# Substitutions in a minibinder against a putative Pseudomonas lipoprotein

The target is a putative lipoprotein from Pseudomonas, or possibly one domain of it.

Target sequence: MAQDRLHQSRYDKPVFIAIAEHDSVLDTDYVLDNFSQRFSNPASRLIWYGDLPARAANTPRVEVRKDYLPEYRISRFSHMGLLFSADNPLYGVSGSQRICWNGQSTPDTAKCMAGEPVWYSDWGYTEPGKIHARLTFNPYFEWQTQVMLGVLNATQ

Starting binder: MREDEEAAIFFVSFFFFYPYPKLPLLLIHMDDDEVKIVFFLDKDSPLQKDVMKQARELKKLLKKKLSS

The two are predicted to dock like this:
């Protein structure tokens, strides 16, 4: 009953939404598959950090950026870092606040806490031969800001 | 929280997390209290305080850029 009512509901104001494809909690396929129908304003934008599935290749108003960025040692994106630029003094590339609690083994967590070089990902992601920290920054932060401004300006 | 904001939070959360919405939603309101910018927040994040502070700084940055 409630799902049937919400299934037909639309939000007609401009909205900005940003999601990471491999988010460990959010059902990103559901967001992607329902964005165009539910958020109908021509200025609304969804940013998809990851690989856009073939079924969605022609979805309007979706902006895509890859989430494997080896130049930043990023294995995949986490929603935790989308609000921080890469130069943020706490959470950026050289930031003081490394988050090693990422669902990896105890020895690898300890290596991360000891300051060893890491790759960045979301909760629970592991790769052989790599230790991980939570991704807490977004190298696309300035571009993301410009997309947000475009959405906000559409209401002017 | 105003009733418009509560309705918008419910709408977006229920829409994207039905039937069991459990994540807090970061919503940035601009100008007329309408929902305009959505980031998803992990409520168990050790960064939650700093994320909320950053959201406020982002709101200030966006308002400044819109007025210039």
């Amino acid at each position: 009953m409630a799902q049937d009512r919400l299934h037909q509901s639309r939000y007609d104001k401009p909205v900005f939404i940003a999601i990471a494809e491999h988010d460990s909690v959010l059902d990103t396929d559901y967001v992607l598959d329902n964005f165009s129908q539910r958020f109908s304003n021509p200025a609304s934008r969804l940013i998809w950090y990851g690989d856009l599935p073939a079924r969605a290749a022609n979805t309007p108003r979706v902006e895509v950026r890859k989430d494997y960025l080896p130049e930043y040692r990023i294995s995949r994106f986490s929603h935790m870092g989308l609000l921080f630029s890469a130069d943020n003094p706490l959470y950026g590339v050289s930031g003081s606040q490394r988050i090693c609690w990422n669902g990896q083994s105890t020895p690898d967590t300890a290596k991360c806490m000891a300051g060893e070089p890491v790759w960045y990902s979301d909760w629970g992601y592991t790769e052989p031969g790599k230790i991980h920290a939570r991704l807490t920054f977004n190298p696309y932060f300035e571009w993301q800001t410009q997309v947000m401004l475009g959405v906000l300006n559409a209401t002017q | 929280m105003r009733e418009d904001e509560e309705a918008a939070i419910f709408f977006v959360s229920f829409f994207f997390f039905y039937p069991y919405p459990k994540l807090p939603l970061l919503l940035i309101h601009m100008d007329d209290d309408e929902v305009k910018i959505v980031f998803f927040l992990d409520k168990d994040s050790p960064l939650q305080k700093d994320v909320m502070k950053q959201a406020r700084e982002l709101k200030k940055l966006l308002k400044k850029k819109l007025s210039s």

All structures and changes in binding described here are computed, and none has been measured.

1. The substitution F to R at position 16, in a binder loop, improves predicted binding. The phenylalanine rests against target V31 and F39. The arginine instead lies along target Y30 and forms a salt bridge and a backbone hydrogen bond with D27. Binder F10 also gains contact with target R10, Y11 and F39, so the benefit may extend beyond charge pairing. This mutant becomes the parent, the design on which further substitutions are made.

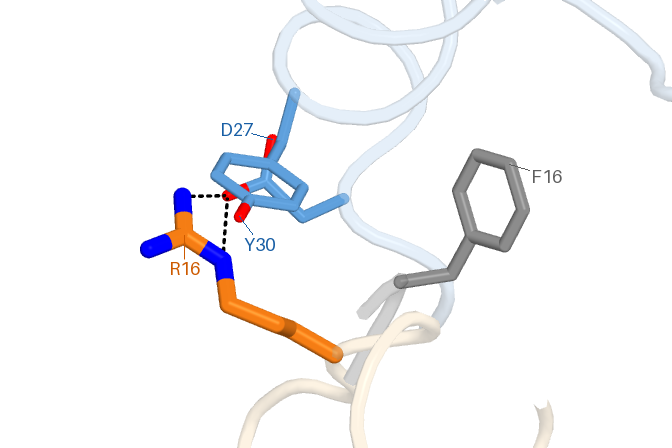
F to R at position 16 near target D27 and Y30, with the old side chain gray and overlaid on the new pose, the new one orange and target residues blue. The close-ups each come from a single predicted structure, whose polar contacts are dashed; some don't hold up in repeat predictions, and the text doesn't count them.

2. With P to M at loop position 46, predicted binding is unchanged. The proline only grazes target I99, and the methionine only grazes Y91, so neither appears to contribute much. The parent is kept.

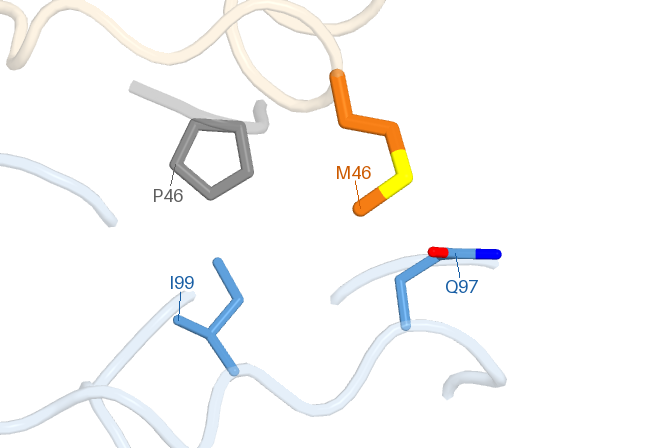
P to M at position 46, with target Q97 and I99.

3. R to K at position 16 leaves computed binding about level, and the parent stays. Lysine retains the positive charge but makes no lasting contact, giving up target D27 and Y30. The contacts do not explain why this costs so little.

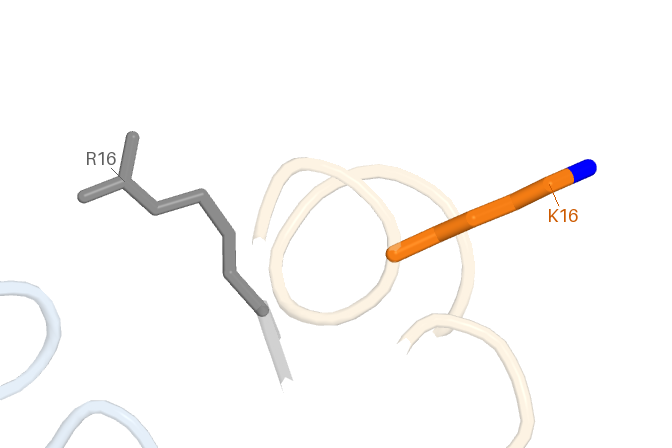
R to K at position 16, with the old binder overlaid and no target residue close enough to draw.

4. M to Y at position 30, in the binder's first strand, is computed to be unfavorable. Both side chains touch target L152, so the contacts offer no clear cause. A rigid ring may fit less easily than flexible methionine, which is retained.

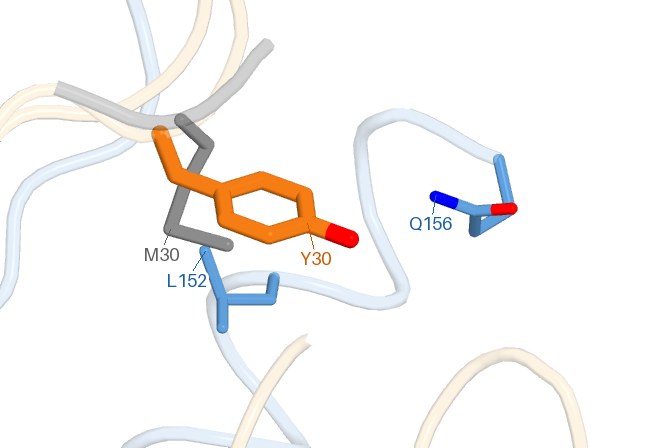
M to Y at position 30, with target L152 and Q156.

5. A to V at position 55, in the binder's second helix, has no appreciable predicted effect. Either residue just brushes target L83, and the added bulk finds no new partner. Alanine remains.

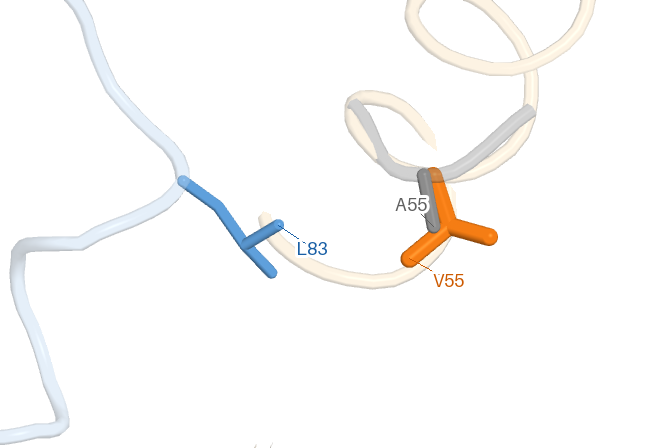
A to V at position 55, with target L83.

6. For P to D at loop position 21, computed binding goes up. Neither residue touches the target steadily, and binder F17 loses contact with target L26, so the contacts do not account for the gain. An indirect effect on loop shape or charge is possible. This mutant, carrying R16 and D21, becomes the parent.

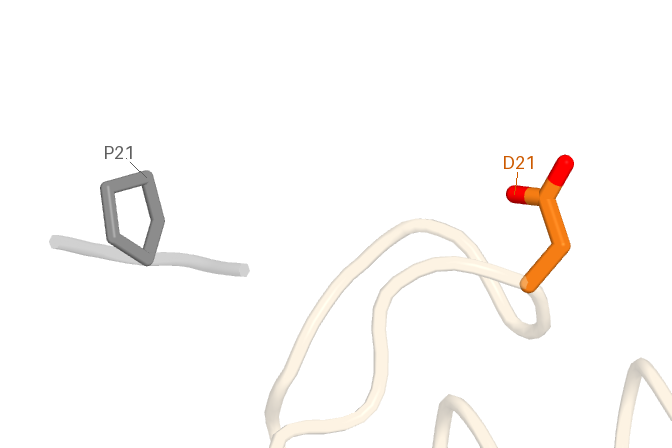
P to D at position 21, with the old binder overlaid and no target residue close enough to draw.

7. L to V at position 27, in the first strand, is predicted to weaken binding. Leucine spans V15 and I17 on a target strand, whereas valine reaches only I17. Binder F11 also loses target V15. New contacts by neighboring residues apparently do not compensate, and leucine stays.

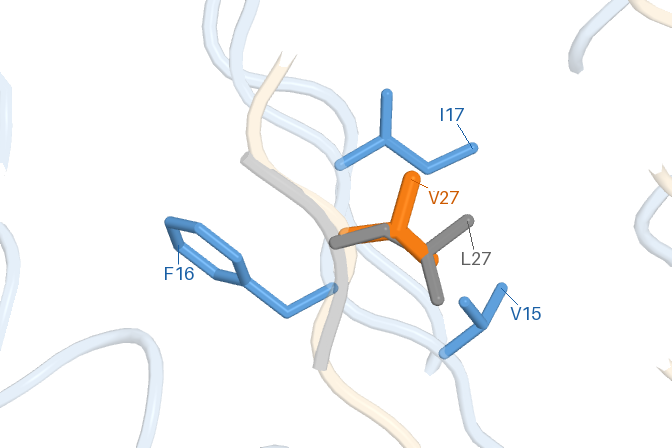
L to V at position 27, with target V15, F16 and I17.

8. After K to D at loop position 43, predicted binding is essentially the same. Neither side chain engages the target, which probably explains why reversing the charge is tolerated. The parent is unchanged.

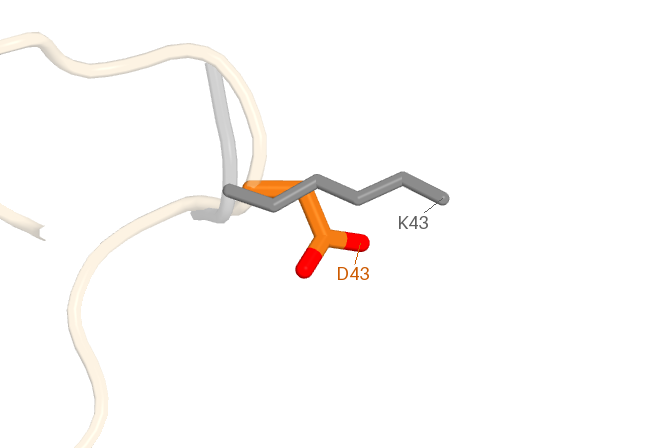
K to D at position 43, with no target residue close enough to draw.

9. Q to A at position 54, in the second helix, sharply reduces predicted binding. Glutamine lies against target L83 and F84 and hydrogen-bonds to the L83 backbone. Alanine keeps only the F84 contact. The amide probably anchors the helix by satisfying a polar backbone group amid hydrophobic side chains, and it is retained.

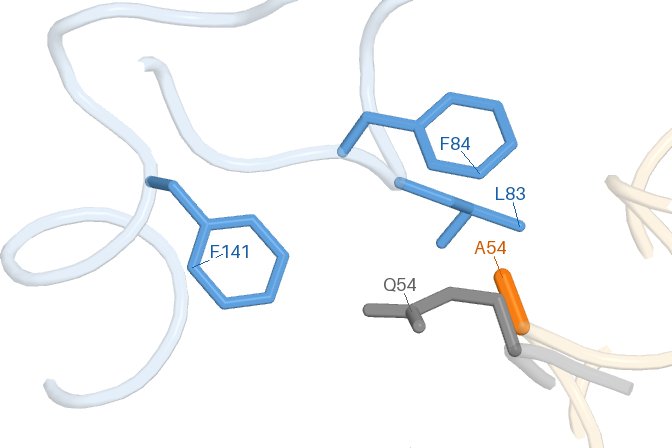
Q to A at position 54, with target L83, F84 and F141.

10. The predicted effect of F to Y at position 14, in the first helix, is negative. Phenylalanine sits among target Y30, V31, N34, R38 and F39, and its backbone hydrogen-bonds to Y30. Tyrosine gains a hydrogen bond to the V31 backbone but loses Y30 altogether. Accommodating the hydroxyl may displace the residue, and the parent keeps F14.

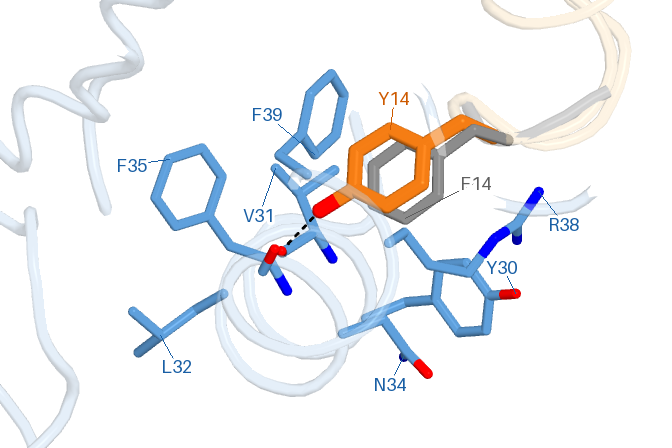
F to Y at position 14, with target residues including Y30, V31, N34, R38 and F39.

11. With L to F at loop position 25, computed binding goes down steeply. Leucine touches target I19 and L26, and phenylalanine keeps these and adds I17. The contacts do not explain the loss, although the ring may be too bulky for the space. Leucine is kept.

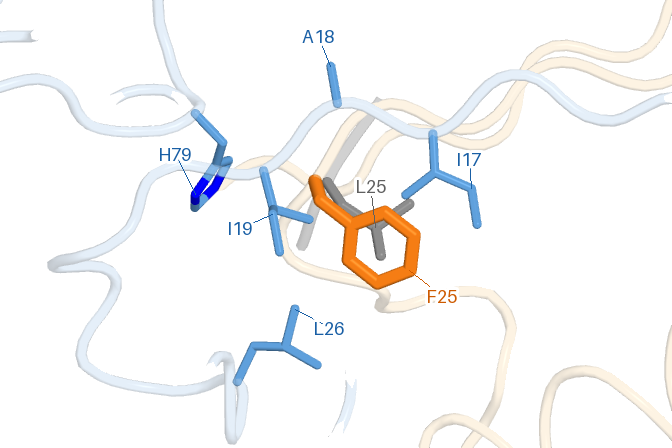
L to F at position 25, with target I17, A18, I19, L26 and H79.

12. R to L at position 16 reduces predicted binding. Leucine preserves the contact with target Y30 but cannot form a salt bridge with D27, and binder F15 loses target I17. Like the original phenylalanine, this hydrophobic residue seems less suited to a site beside an acidic group. Arginine remains.

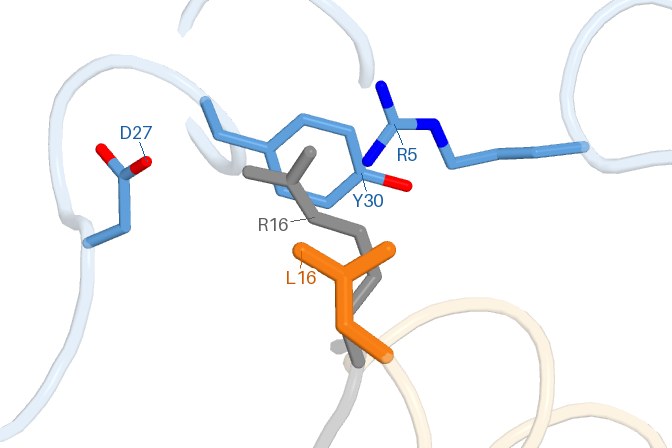
R to L at position 16, with target R5, D27 and Y30.

13. L to R at position 26, in the first strand, is computed to be highly unfavorable. Leucine nestles among target F16, L82, L83 and M148 while its backbone pairs with A18. Arginine holds none of these, and the binder shifts on the target. A charge is probably too costly to bury in this hydrophobic site, and the mutant is set aside.

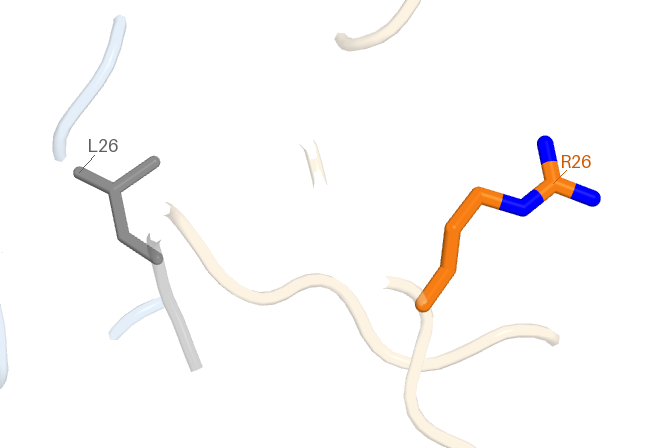
L to R at position 26, with the old binder overlaid and no target residue close enough to draw.

14. F to V at loop position 40 is predicted to weaken binding. The backbone of F40 hydrogen-bonds to target H79, whereas valine merely touches that residue. The binder moves, and its P24 leaves target L26 and H79. Phenylalanine, which is retained, may help hold the loop in a shape that allows the bond.

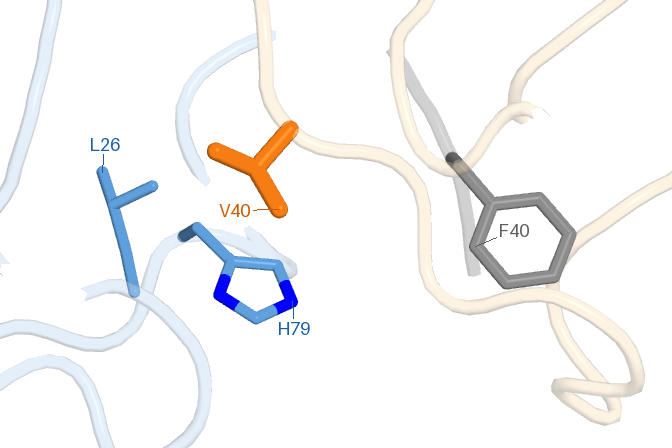
F to V at position 40, with the old binder overlaid and target L26 and H79.

15. For F to H at position 10, in the first helix, the predicted effect is strongly negative. Both rings touch target S9, R10 and Y11, but only phenylalanine reaches R38 and F39. Histidine's new hydrogen bond to S9 seems a poor exchange for that packing, so F10 stays.

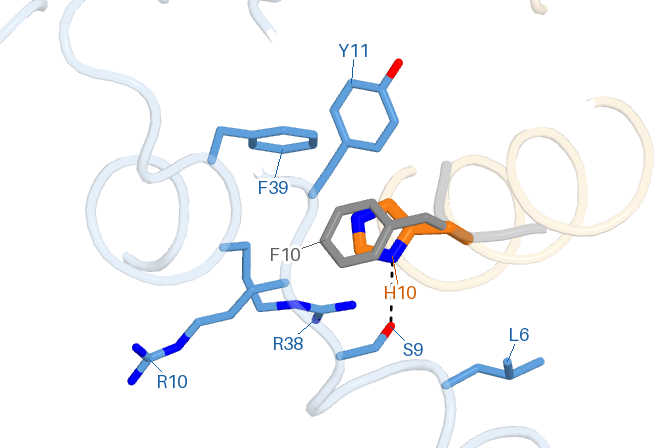
F to H at position 10, with target L6, S9, R10, Y11, R38 and F39.

16. R to K at position 16, now in the parent carrying D21, makes computed binding go down. Lysine again fails to hold target D27 and Y30. This time the binder also shifts, and its P24 loses target V25, L26 and H79. The contrast with mutant 3 suggests that the value of arginine depends on the surrounding design. The parent is kept.

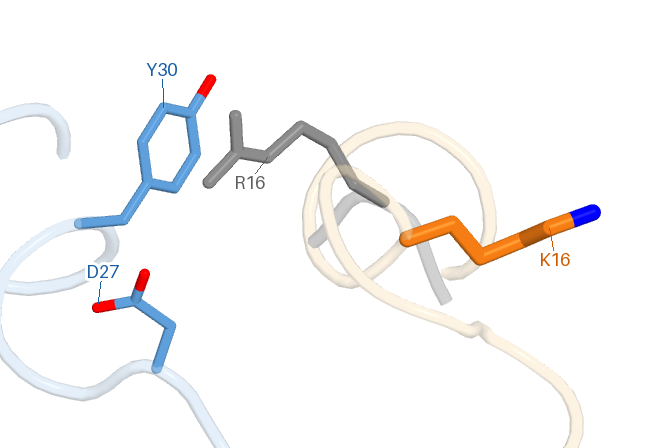
R to K at position 16, with target D27 and Y30.

17. F to R at position 14 greatly reduces predicted binding. Arginine touches only target Y30, giving up the backbone hydrogen bond and the contacts with V31, N34, R38 and F39. Binder F10 also loses target R10 and Y11. Together with mutant 10, this suggests that the site prefers a wholly nonpolar ring, and phenylalanine remains.

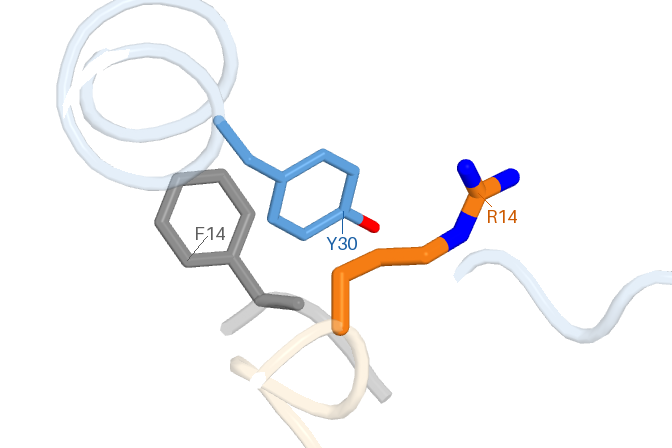
F to R at position 14, with target Y30.

The best design overall is mutant 6, which combines F to R at position 16 with P to D at position 21. Its interface is modelled with confidence, and its predicted binding is far better than that of the starting binder.

Final binder: MREDEEAAIFFVSFFRFYPYDKLPLLLIHMDDDEVKIVFFLDKDSPLQKDVMKQARELKKLLKKKLSS

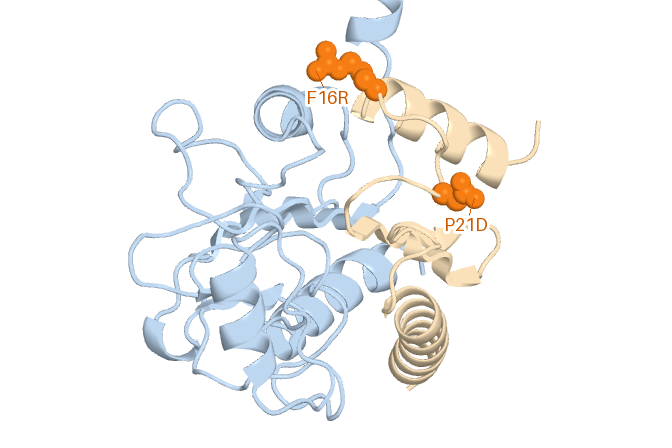
The final complex, with the target pale blue, the binder pale orange and the side chains that differ from the start as orange spheres.

For this target, the predictions favor closely fitted hydrophobic side chains supported by well-placed polar bonds. The binder's first helix needs phenylalanine at positions 10 and 14, against the target surface around Y11, V31, R38 and F39. Leucine is preferred at binder positions 25 to 27, along target V15 to I19, with position 26 also reaching L82, L83 and M148. The backbones of binder L26 and I28 pair with that target strand. Binder M30 covers target L152, and the second helix adds L58, L62 and L66 near M148 to L152, though these leucines are untested.

Among polar interactions, the predictions favor binder Q54 bonding to the target L83 backbone, R16 pairing with target D27, and the F40 backbone bonding to target H79. Aspartate at binder position 21 is favored without direct contact, while positions 43, 46 and 55 tolerate the substitutions tried. The changes to avoid are a charge at position 14 or 26, a more polar ring at 10 or 14, a bulky ring at 25 or 30, a smaller side chain at 27, 40 or 54, and replacement of arginine at 16.